# Designing a minibinder against RidA

The target was the bacterial enamine deaminase RidA.

Target sequence: MSSSTTRRPRSIEVEGVTHGAAPIPMAARVGNILMTSGVLGKDPATDTLPADGPSQARFLFQNLRTLLANGGATLDDVVRITVFVKDNGQREAINAEWLKCFPDPHDRPARHTQVVDLPGAMLVQLEAMAVVQER

Starting binder sequence: GFRLSPEALERFLDLTRRFQDGLERGDFEARRAVLAEYREFKRGFSEREQDDLDQIFVAAVTDSGESTDEEIAKRRAAYKALYERARAEFLAAQ

This is the structural model for those sequences.
């Protein structure tokens, strides 16, 4: 503890995006480890899910980037992403956004994708783990 | 629509070419440098335009070992269409 003894709150949020009534943060950071809850493909301007998979996937990865930034991290710090899809038809939309985020095939996070019964209109969701690197 | 100046288009194409060269040579540091320059290049554009650029960038740098021939062809066609559209819009603005 060279400069400060005050610990910051561990919870990290994305402005305009909620888990509804669930009493959980969007992510948490302790030390250099950042882990997200289920990140949502909601439009942060409205806190609503778009109807189509590609739009949900686009917001999903945008919200991930915002969440990482609010925790002092970037996509370069991401070690693993777990993707949840309502059906396998959503994989193409996820892959399109994944490739935009991680265009180097030799420098990508670990990834696992599962089909799960996501609630309501939710077609895609993700969880991420990041280890914040020294800058 | 989406529009690139001739200078921006040349810079964008240079970035994609240098990234592909880095893939062929196995040069990770060169690829990291290109991606850092690309992130800086994008800052001059709106969020929507940056997303469009990312889509073209991915198409231009073809992920050969992990993509089918059909996926590669689709990405190349998308890159060509966006390049041709950007050039046509530039010429119309002269």
């Amino acid at each position: 503890m060279s400069s400060s003894t005050t610990r910051r709150p561990r919870s990290i949020e994305v402005e305009g995006v909620t888990h509804g009534a669930a009493p959980i943060p969007m992510a948490a950071r302790v030390g250099n480890i950042l882990m997200t809850s289920g990140v949502l493909g909601k439009d942060p301007a409205t806190d609503t899910l778009p109807a189509d998979g590609p739009s949900q996937a686009r917001f999903l990865f945008q919200n991930l980037r915002t969440l990482l930034a609010n925790g002092g991290a970037t996509l370069d710090d991401v070690v693993r992403i777990t993707v949840f899809v309502k059906d396998n038809g959503q994989r193409e939309a996820i892959n399109a956004e994944w490739l935009k985020c991680f265009p180097d095939p030799h420098d990508r996070p670990a990834r696992h994708t599962q089909v799960v019964d996501l609630p309501g209109a939710m077609l895609v969701q993700l969880e991420a783990m990041a280890v914040v690197q020294e800058r | 629509g989406f529009r690139l100046s001739p200078e921006a288009l040349e810079r964008f194409l240079d970035l994609t070419r240098r990234f592909q060269d880095g893939l062929e040579r196995g040069d990770f540091e060169a690829r990291r440098a290109v991606l850092a320059e690309y992130r800086e290049f994008k800052r001059g554009f709106s969020e929507r335009e940056q997303d469009d650029l990312d889509q073209i960038f991915v198409a231009a740098v073809t992920d050969s070992g992990e993509s089918t021939d059909e996926e590669i062809a689709k990405r190349r066609a998308a890159y060509k269409a966006l390049y041709e559209r950007a050039r046509a819009e530039f010429l119309a603005a002269q």

All structures and outcomes described here were predicted computationally, and none was tested in an experiment.

## Around the target's Pro103–Asp107 loop

The first candidate changed the binder's arginine 31 to glutamine, phenylalanine 57 to alanine and aspartate 63 to serine. The model predicted a far weaker interface, so the starting binder remained the best design so far. Arg31 had formed a salt bridge with the target's Asp104, Phe57 had rested against its Pro103, and Asp63 had grazed its Leu99 and Arg108. The candidate could not be placed reliably, perhaps because it lost a charge pair and a nonpolar contact together.

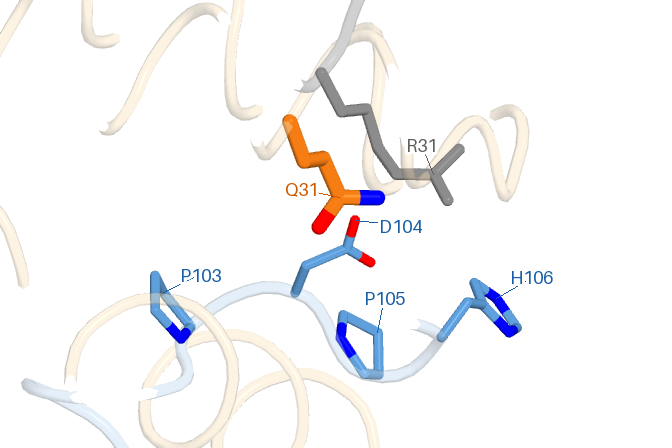
Binder arginine 31 to glutamine, overlaid on the earlier pose near target Asp104, with the old side chain gray, the new one orange and target residues blue. These views use one predicted model apiece and draw its polar contacts as dashes; a bond that most other predictions lack is treated as absent in the text.

The next candidate changed leucine 23 to tryptophan, phenylalanine 28 to tyrosine and phenylalanine 57 to methionine. It was predicted to bind far worse and was set aside. The original side chains had lain against the target's Pro105, Asp107 and Pro103, respectively. No dependable arrangement emerged, suggesting that shape mattered here as well as hydrophobic character.

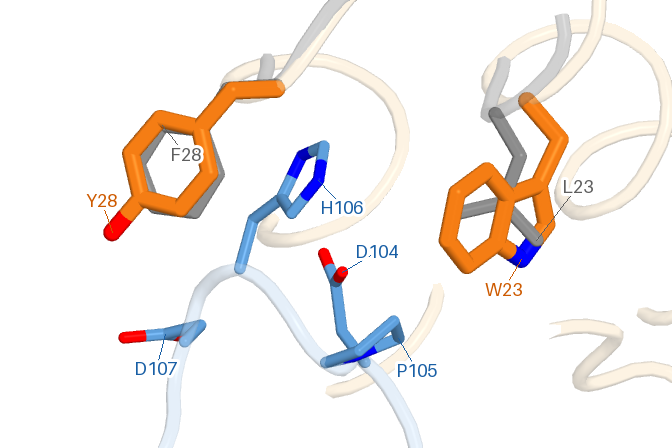
Binder leucine 23 to tryptophan and phenylalanine 28 to tyrosine, beside target Pro105 and Asp107.

After phenylalanine 28 to arginine and glutamate 66 to threonine, the modelled interface was less stable, and neither change was kept. Phe28 had leaned on the target's Asp107, whereas arginine found no lasting partner despite its complementary charge. Binder position 66 had no regular contact either way, making the lost ring the likelier cause.

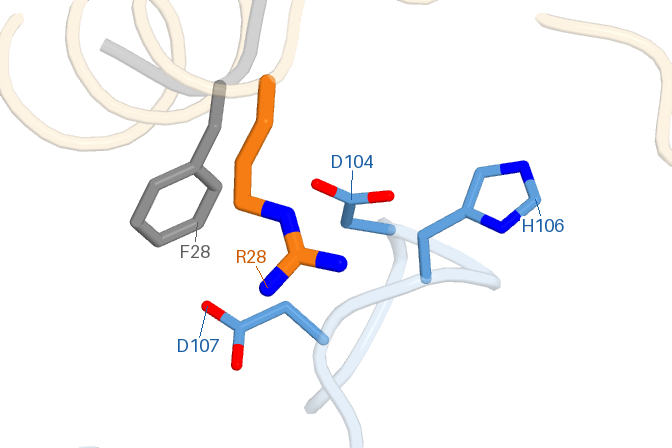
Binder phenylalanine 28 to arginine, near target Asp104, His106 and Asp107.

Phenylalanine 28 to alanine came with leucine 35 to phenylalanine. Predicted affinity fell sharply, and both were dropped. Alanine removed the ring that had met the target's Asp107, while phenylalanine added bulk where Leu35 had fitted against the target's Pro103. A gap or crowding could have been responsible, but the complex was too uncertain to tell.

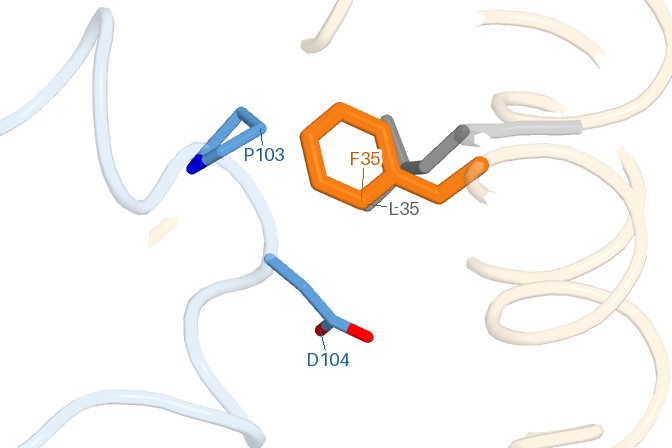
Binder leucine 35 to phenylalanine, beside target Pro103 and Asp104.

Changing leucine 23 to phenylalanine and aspartate 54 to glutamate was expected to weaken the complex greatly, so neither was retained. Phe23 kept leucine's contact with the target's Pro105 and also reached its His106. Glu54 lay against the target's Lys100, as aspartate had. These contacts did not explain the loss: touching more of the target did not guarantee a better design.

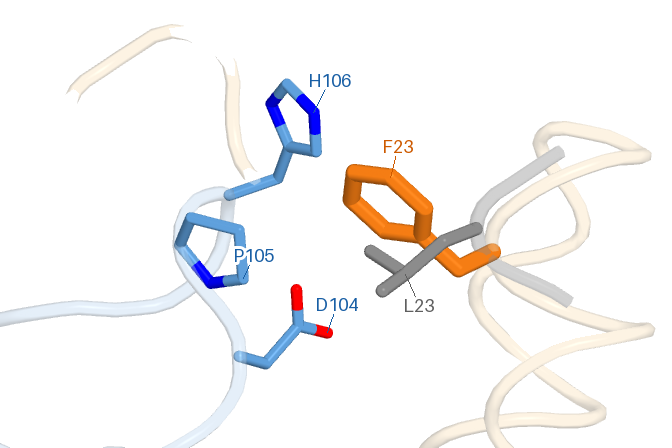
Binder leucine 23 to phenylalanine, with target Asp104, Pro105 and His106.

For phenylalanine 28 to histidine with glutamate 66 to aspartate, the model predicted a weaker interface, and the starting design stayed. His28 formed a hydrogen bond to the target's Asp107 in place of phenylalanine's packing, and Asp66 newly brushed the target's Asn95. An exposed hydrogen bond competes with water, so it may have been a poor trade for the larger ring.

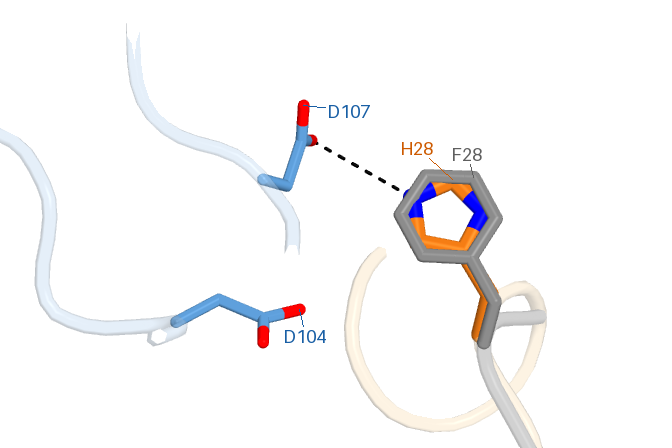
Binder phenylalanine 28 to histidine, near target Asp104 and Asp107.

A candidate combining arginine 31 to alanine, glutamate 37 to aspartate and aspartate 54 to tyrosine was predicted to bind far worse and was discarded. It had no trustworthy placement. Glu37 had made no sustained contact, so suspicion fell on removing Arg31's salt bridge to the target's Asp104, or on replacing the small acid beside the target's Lys100 with a bulky ring.

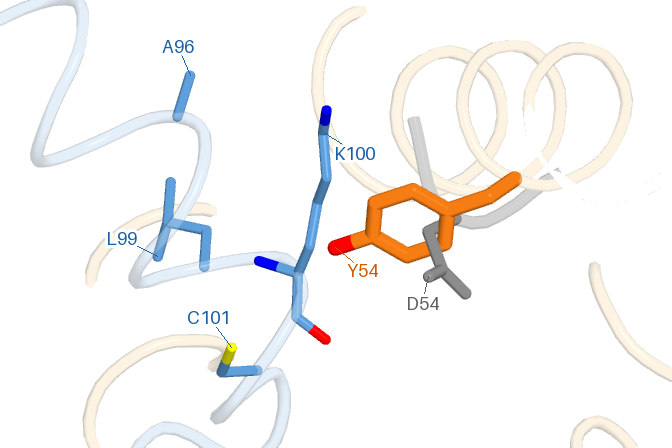
Binder aspartate 54 to tyrosine, overlaid on the earlier pose near target Ala96, Leu99 and Lys100.

With leucine 23 to isoleucine, phenylalanine 28 to isoleucine and arginine 31 to tryptophan, the computed interface was far less stable, and nothing was carried forward. The original residues had met the target's Pro105, Asp107 and Asp104, respectively, but their replacements could not be located with confidence. Isoleucine branches close to the backbone and tryptophan has no charge, so both fit and charge pairing may have suffered.

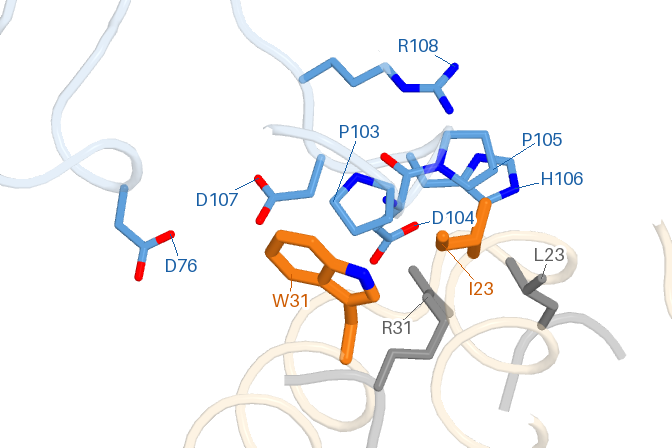
Binder arginine 31 to tryptophan and leucine 23 to isoleucine, overlaid on the earlier pose near target Asp76 and Pro103 through Arg108.

## The target's Gln62 and the loop around its Asp104

Next came leucine 35 to serine and glutamate 47 to methionine. Predicted affinity worsened, and the pair was rejected. Met47 settled against the target's Gln62, which glutamate had only skimmed, but the small, polar Ser35 lost leucine's contact with the target's Pro103. The added packing apparently did not make up for leaving that proline.

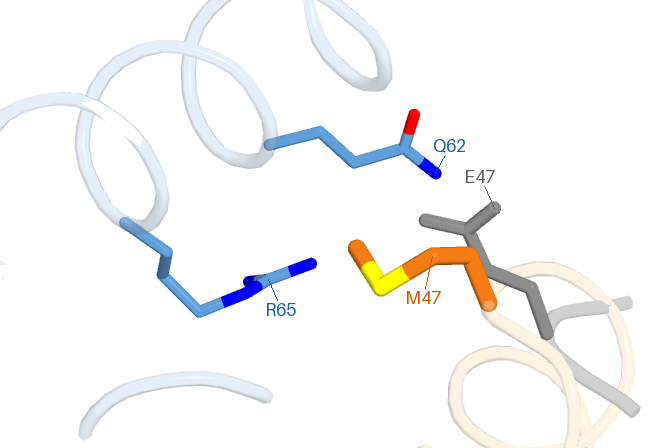
Binder glutamate 47 to methionine, beside target Gln62 and Arg65.

Together, phenylalanine 19 to tryptophan, glutamate 47 to serine and aspartate 63 to serine were expected to weaken the complex severely, and none was adopted. Phe19 had rested on the target's Asp104, while the binder's two acids had touched the target only lightly. The larger ring may have fitted poorly, although no reliable structure was available to show it.

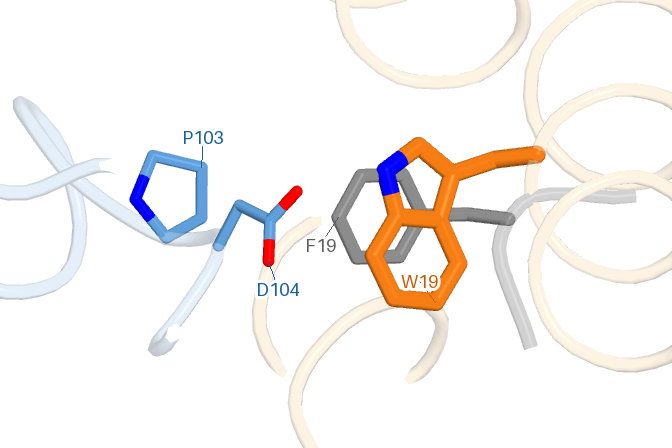
Binder phenylalanine 19 to tryptophan, near target Pro103 and Asp104.

Another candidate changed phenylalanine 19 to methionine, leucine 23 to valine and phenylalanine 57 to valine. The model predicted a much weaker interface, leaving the starting design in place. The old residues had covered the target's Asp104, Pro105 and Pro103, respectively. Slimmer or shorter side chains may have left that loop poorly supported, but their positions remained unresolved.

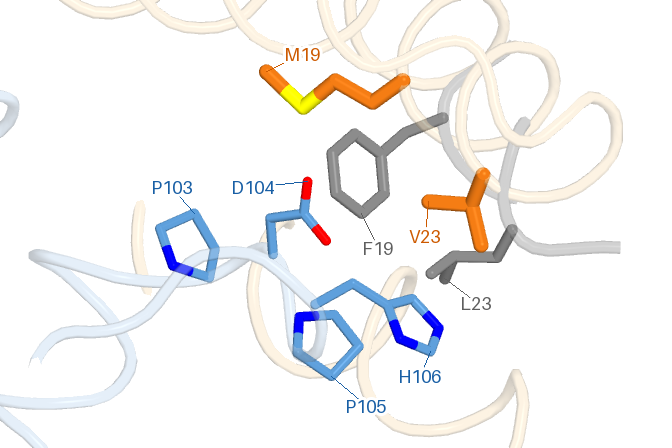
Binder leucine 23 to valine and phenylalanine 19 to methionine, alongside target Pro103 through His106.

The candidate carrying phenylalanine 28 to histidine and arginine 31 to leucine was predicted to bind far worse and went no further. It replaced partners of the target's Asp107 and Asp104 and yielded no clear binding geometry. His28 had still reached the target in an earlier candidate, which pointed toward the loss of Arg31's salt bridge without isolating it.

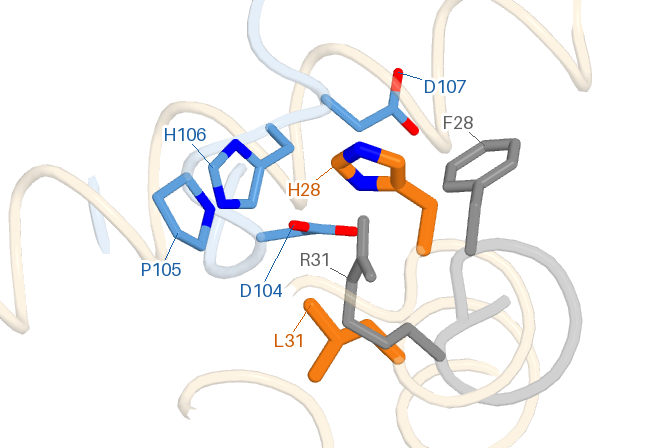
Binder arginine 31 to leucine and phenylalanine 28 to histidine, overlaid on the earlier pose near target Asp104 through Asp107.

## Along the target's helix from Glu92 to Lys100

After glutamine 55 to aspartate and threonine 68 to tyrosine, the modelled interface was more stable, and this candidate became the best design so far. Gln55 had only grazed the target's Lys100, whereas Asp55 lay against it and formed a salt bridge. Neither threonine nor tyrosine at binder position 68 made a steady contact. The binder also shifted, and its Ile72 met the target's Glu92. The new charge pair was a plausible explanation, though the changes were never tested separately.

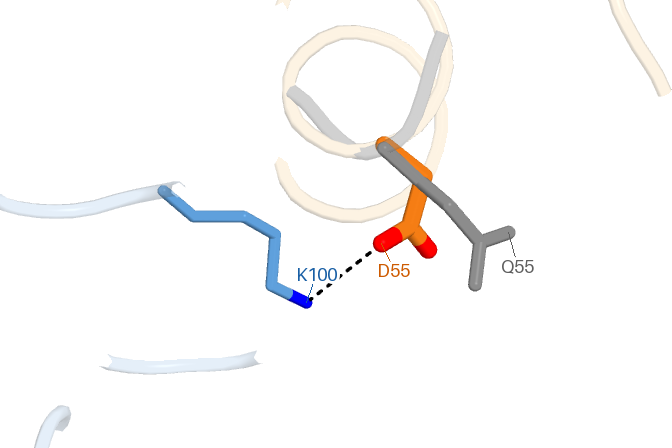
Binder glutamine 55 to aspartate, beside target Lys100.

On that background came aspartate 54 to valine, phenylalanine 57 to alanine and glutamate 71 to asparagine. Predicted affinity dropped steeply, and all three were abandoned. Glu71 had lacked a regular partner, but Asp54 had met the target's Lys100 and Phe57 its Pro103. Removing an acid beside the lysine and a ring beside the proline could explain why no convincing complex emerged.

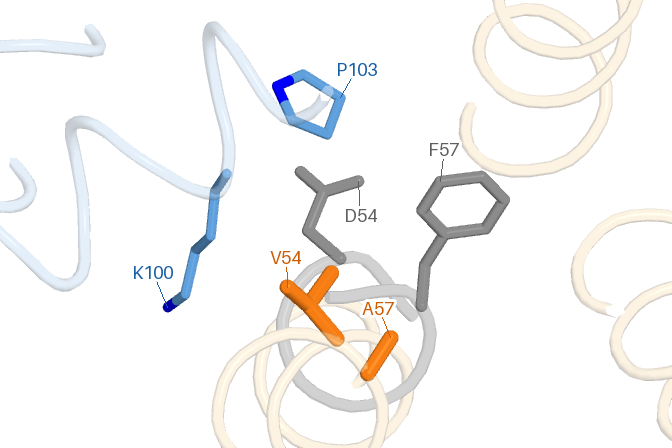
Binder aspartate 54 to valine and phenylalanine 57 to alanine, near target Lys100 and Pro103.

Changing phenylalanine 19 to leucine and isoleucine 72 to glutamine was expected to weaken the complex, so the best design so far stood. Gln72 preserved the packing against the target's Glu92 and added a backbone hydrogen bond to it. However, Leu19 lost phenylalanine's contact with the target's Asp104. The binder's Asp51 also lost its salt bridge to the target's Lys100, while escaping the like charge of the target's Glu97. The losses seemingly outweighed the gains.

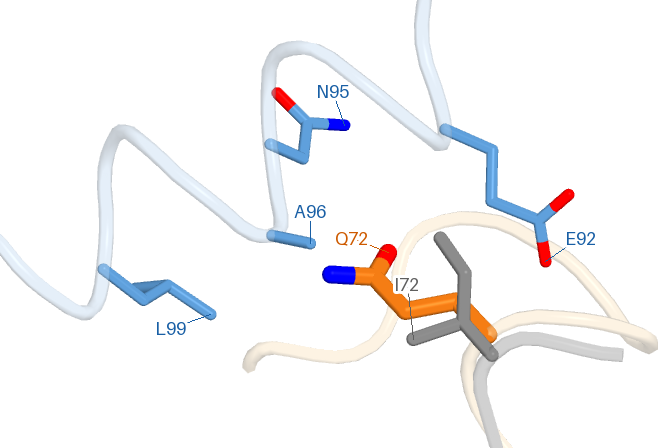
Binder isoleucine 72 to glutamine, with target Glu92, Asn95, Ala96 and Leu99.

A candidate with aspartate 21 to glutamate, threonine 62 to leucine and isoleucine 72 to serine was predicted to bind better, and all three changes joined the best design so far. Leu62 reached the target's Pro105, where threonine had made no lasting contact, placing a nonpolar side chain against a nonpolar ring. Ser72 stayed against the target's Glu92 and added a backbone hydrogen bond, while the binder's Glu66 gained a salt bridge to the target's Arg108. Binder position 21 remained without a steady partner. Any of the new contacts could have contributed.

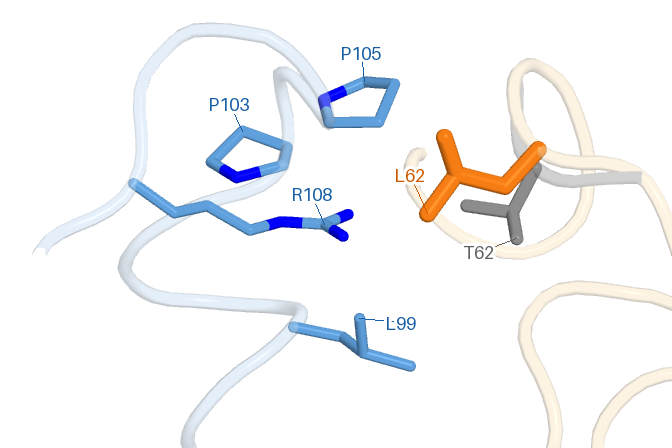
Binder threonine 62 to leucine, with target Leu99, Pro103, Pro105 and Arg108.

## The binder's second helix and its neighbours

Alanine 30 to glutamate was then paired with leucine 82 to glutamate. Computed affinity declined, and neither was kept. Neither position engaged the target consistently before or after, yet contacts disappeared elsewhere. The binder's Asp55 and Leu62 no longer rested against the target's Lys100 and Pro105, and its Glu66 lost the salt bridge to the target's Arg108. The added charges may have acted indirectly, by altering how the binder's helices sat.

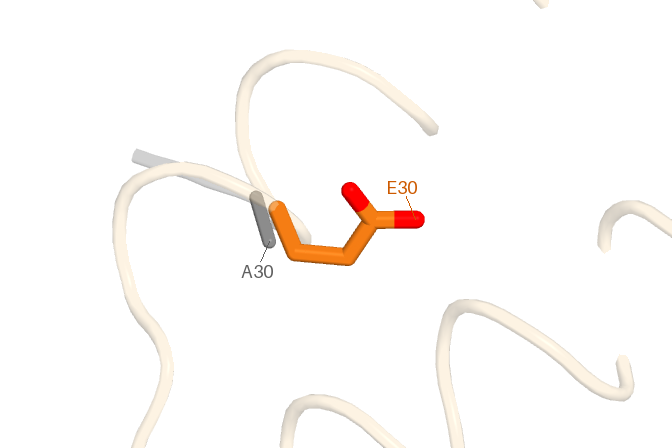
Binder alanine 30 to glutamate, with no target residue near enough to be drawn.

Following phenylalanine 19 to tryptophan, arginine 31 to leucine and glutamate 71 to aspartate, the predicted interface was far less stable, and the candidate was dropped. Phe19 and Arg31 had both met the target's Asp104, while Glu71 by then lay against the target's like-charged Glu92. The new contacts could not be established, but the result echoed earlier losses involving Trp19 or Leu31.

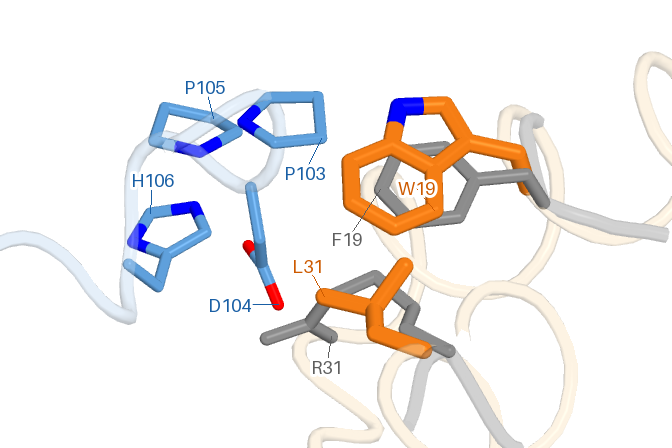
Binder phenylalanine 19 to tryptophan and arginine 31 to leucine, overlaid on the earlier pose near target Pro103 through His106.

Changing phenylalanine 19 to glutamate, arginine 39 to tyrosine and aspartate 54 to glutamate was expected to weaken the complex greatly, and none was retained. Glu19 put an acid where a ring had met the target's Asp104, and Tyr39 removed the charge that had paired with the target's Asp76. Glu54 lengthened a side chain beside the target's Lys100. Repulsion and a lost salt bridge were plausible causes, though the binder's placement was uncertain.

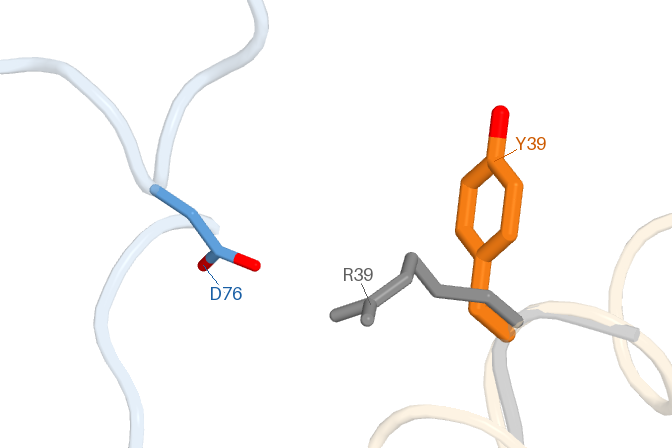
Binder arginine 39 to tyrosine, overlaid on the earlier pose beside target Asp76.

## The interface as a whole

The best design overall carried glutamine 55 to aspartate and threonine 68 to tyrosine, followed by aspartate 21 to glutamate, threonine 62 to leucine and isoleucine 72 to serine. It was predicted to bind far better than the starting design, with a confidently modelled interface.

Final binder sequence: GFRLSPEALERFLDLTRRFQEGLERGDFEARRAVLAEYREFKRGFSEREQDDLDDIFVAAVLDSGESYDEESAKRRAAYKALYERARAEFLAAQ

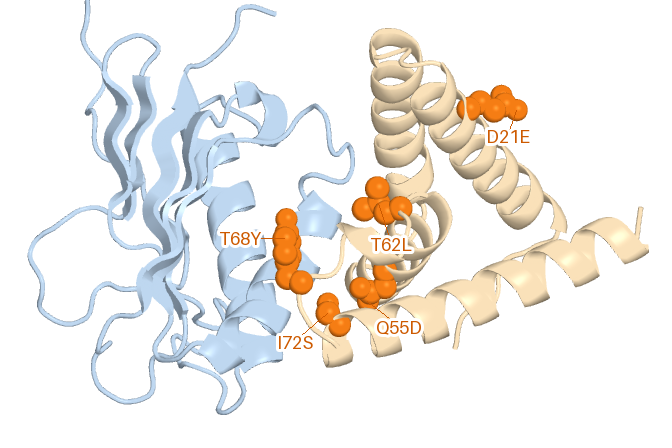
The whole final complex, with the target pale blue, the binder pale orange and side chains that differ from the start shown as orange spheres.

At the target's Pro103–Asp107 loop, the predictions favored closely fitting nonpolar side chains. The binder's Phe19 and Phe28 met the target's Asp104 and Asp107, its Leu35 met the target's Pro103, and its Leu23 and Leu62 met the target's Pro105. Keeping the binder's Phe57 also looked prudent, since every candidate replacing it fared far worse, although it was not among the final contacts.

Around that packing, the predictions favored complementary charges. The binder's Arg31 and Arg39 paired with the target's Asp104 and Asp76. Its Asp51, Asp54 and Asp55 gathered around the target's Lys100, and its Glu66 paired with the target's Arg108. Along the target's helix, the binder's Tyr68 ultimately reached Asn95, while its Ser72 and Arg75 engaged the target's Glu92 through a backbone hydrogen bond and a salt bridge. Some like charges were tolerated, including the binder's Asp69 and Glu71 beside that same glutamate.

Because changes always came in groups, the case for any one position remained an inference. Taken together, the predictions favored avoiding the loss of the binder's Arg31, resizing of its residues at positions 19, 23, 28, 35 and 54, and added acids at positions 30 and 82. They favored preserving the existing hold on the target's loop and building beside it, with a short acid facing the target's Lys100 and a nonpolar side chain against its Pro105.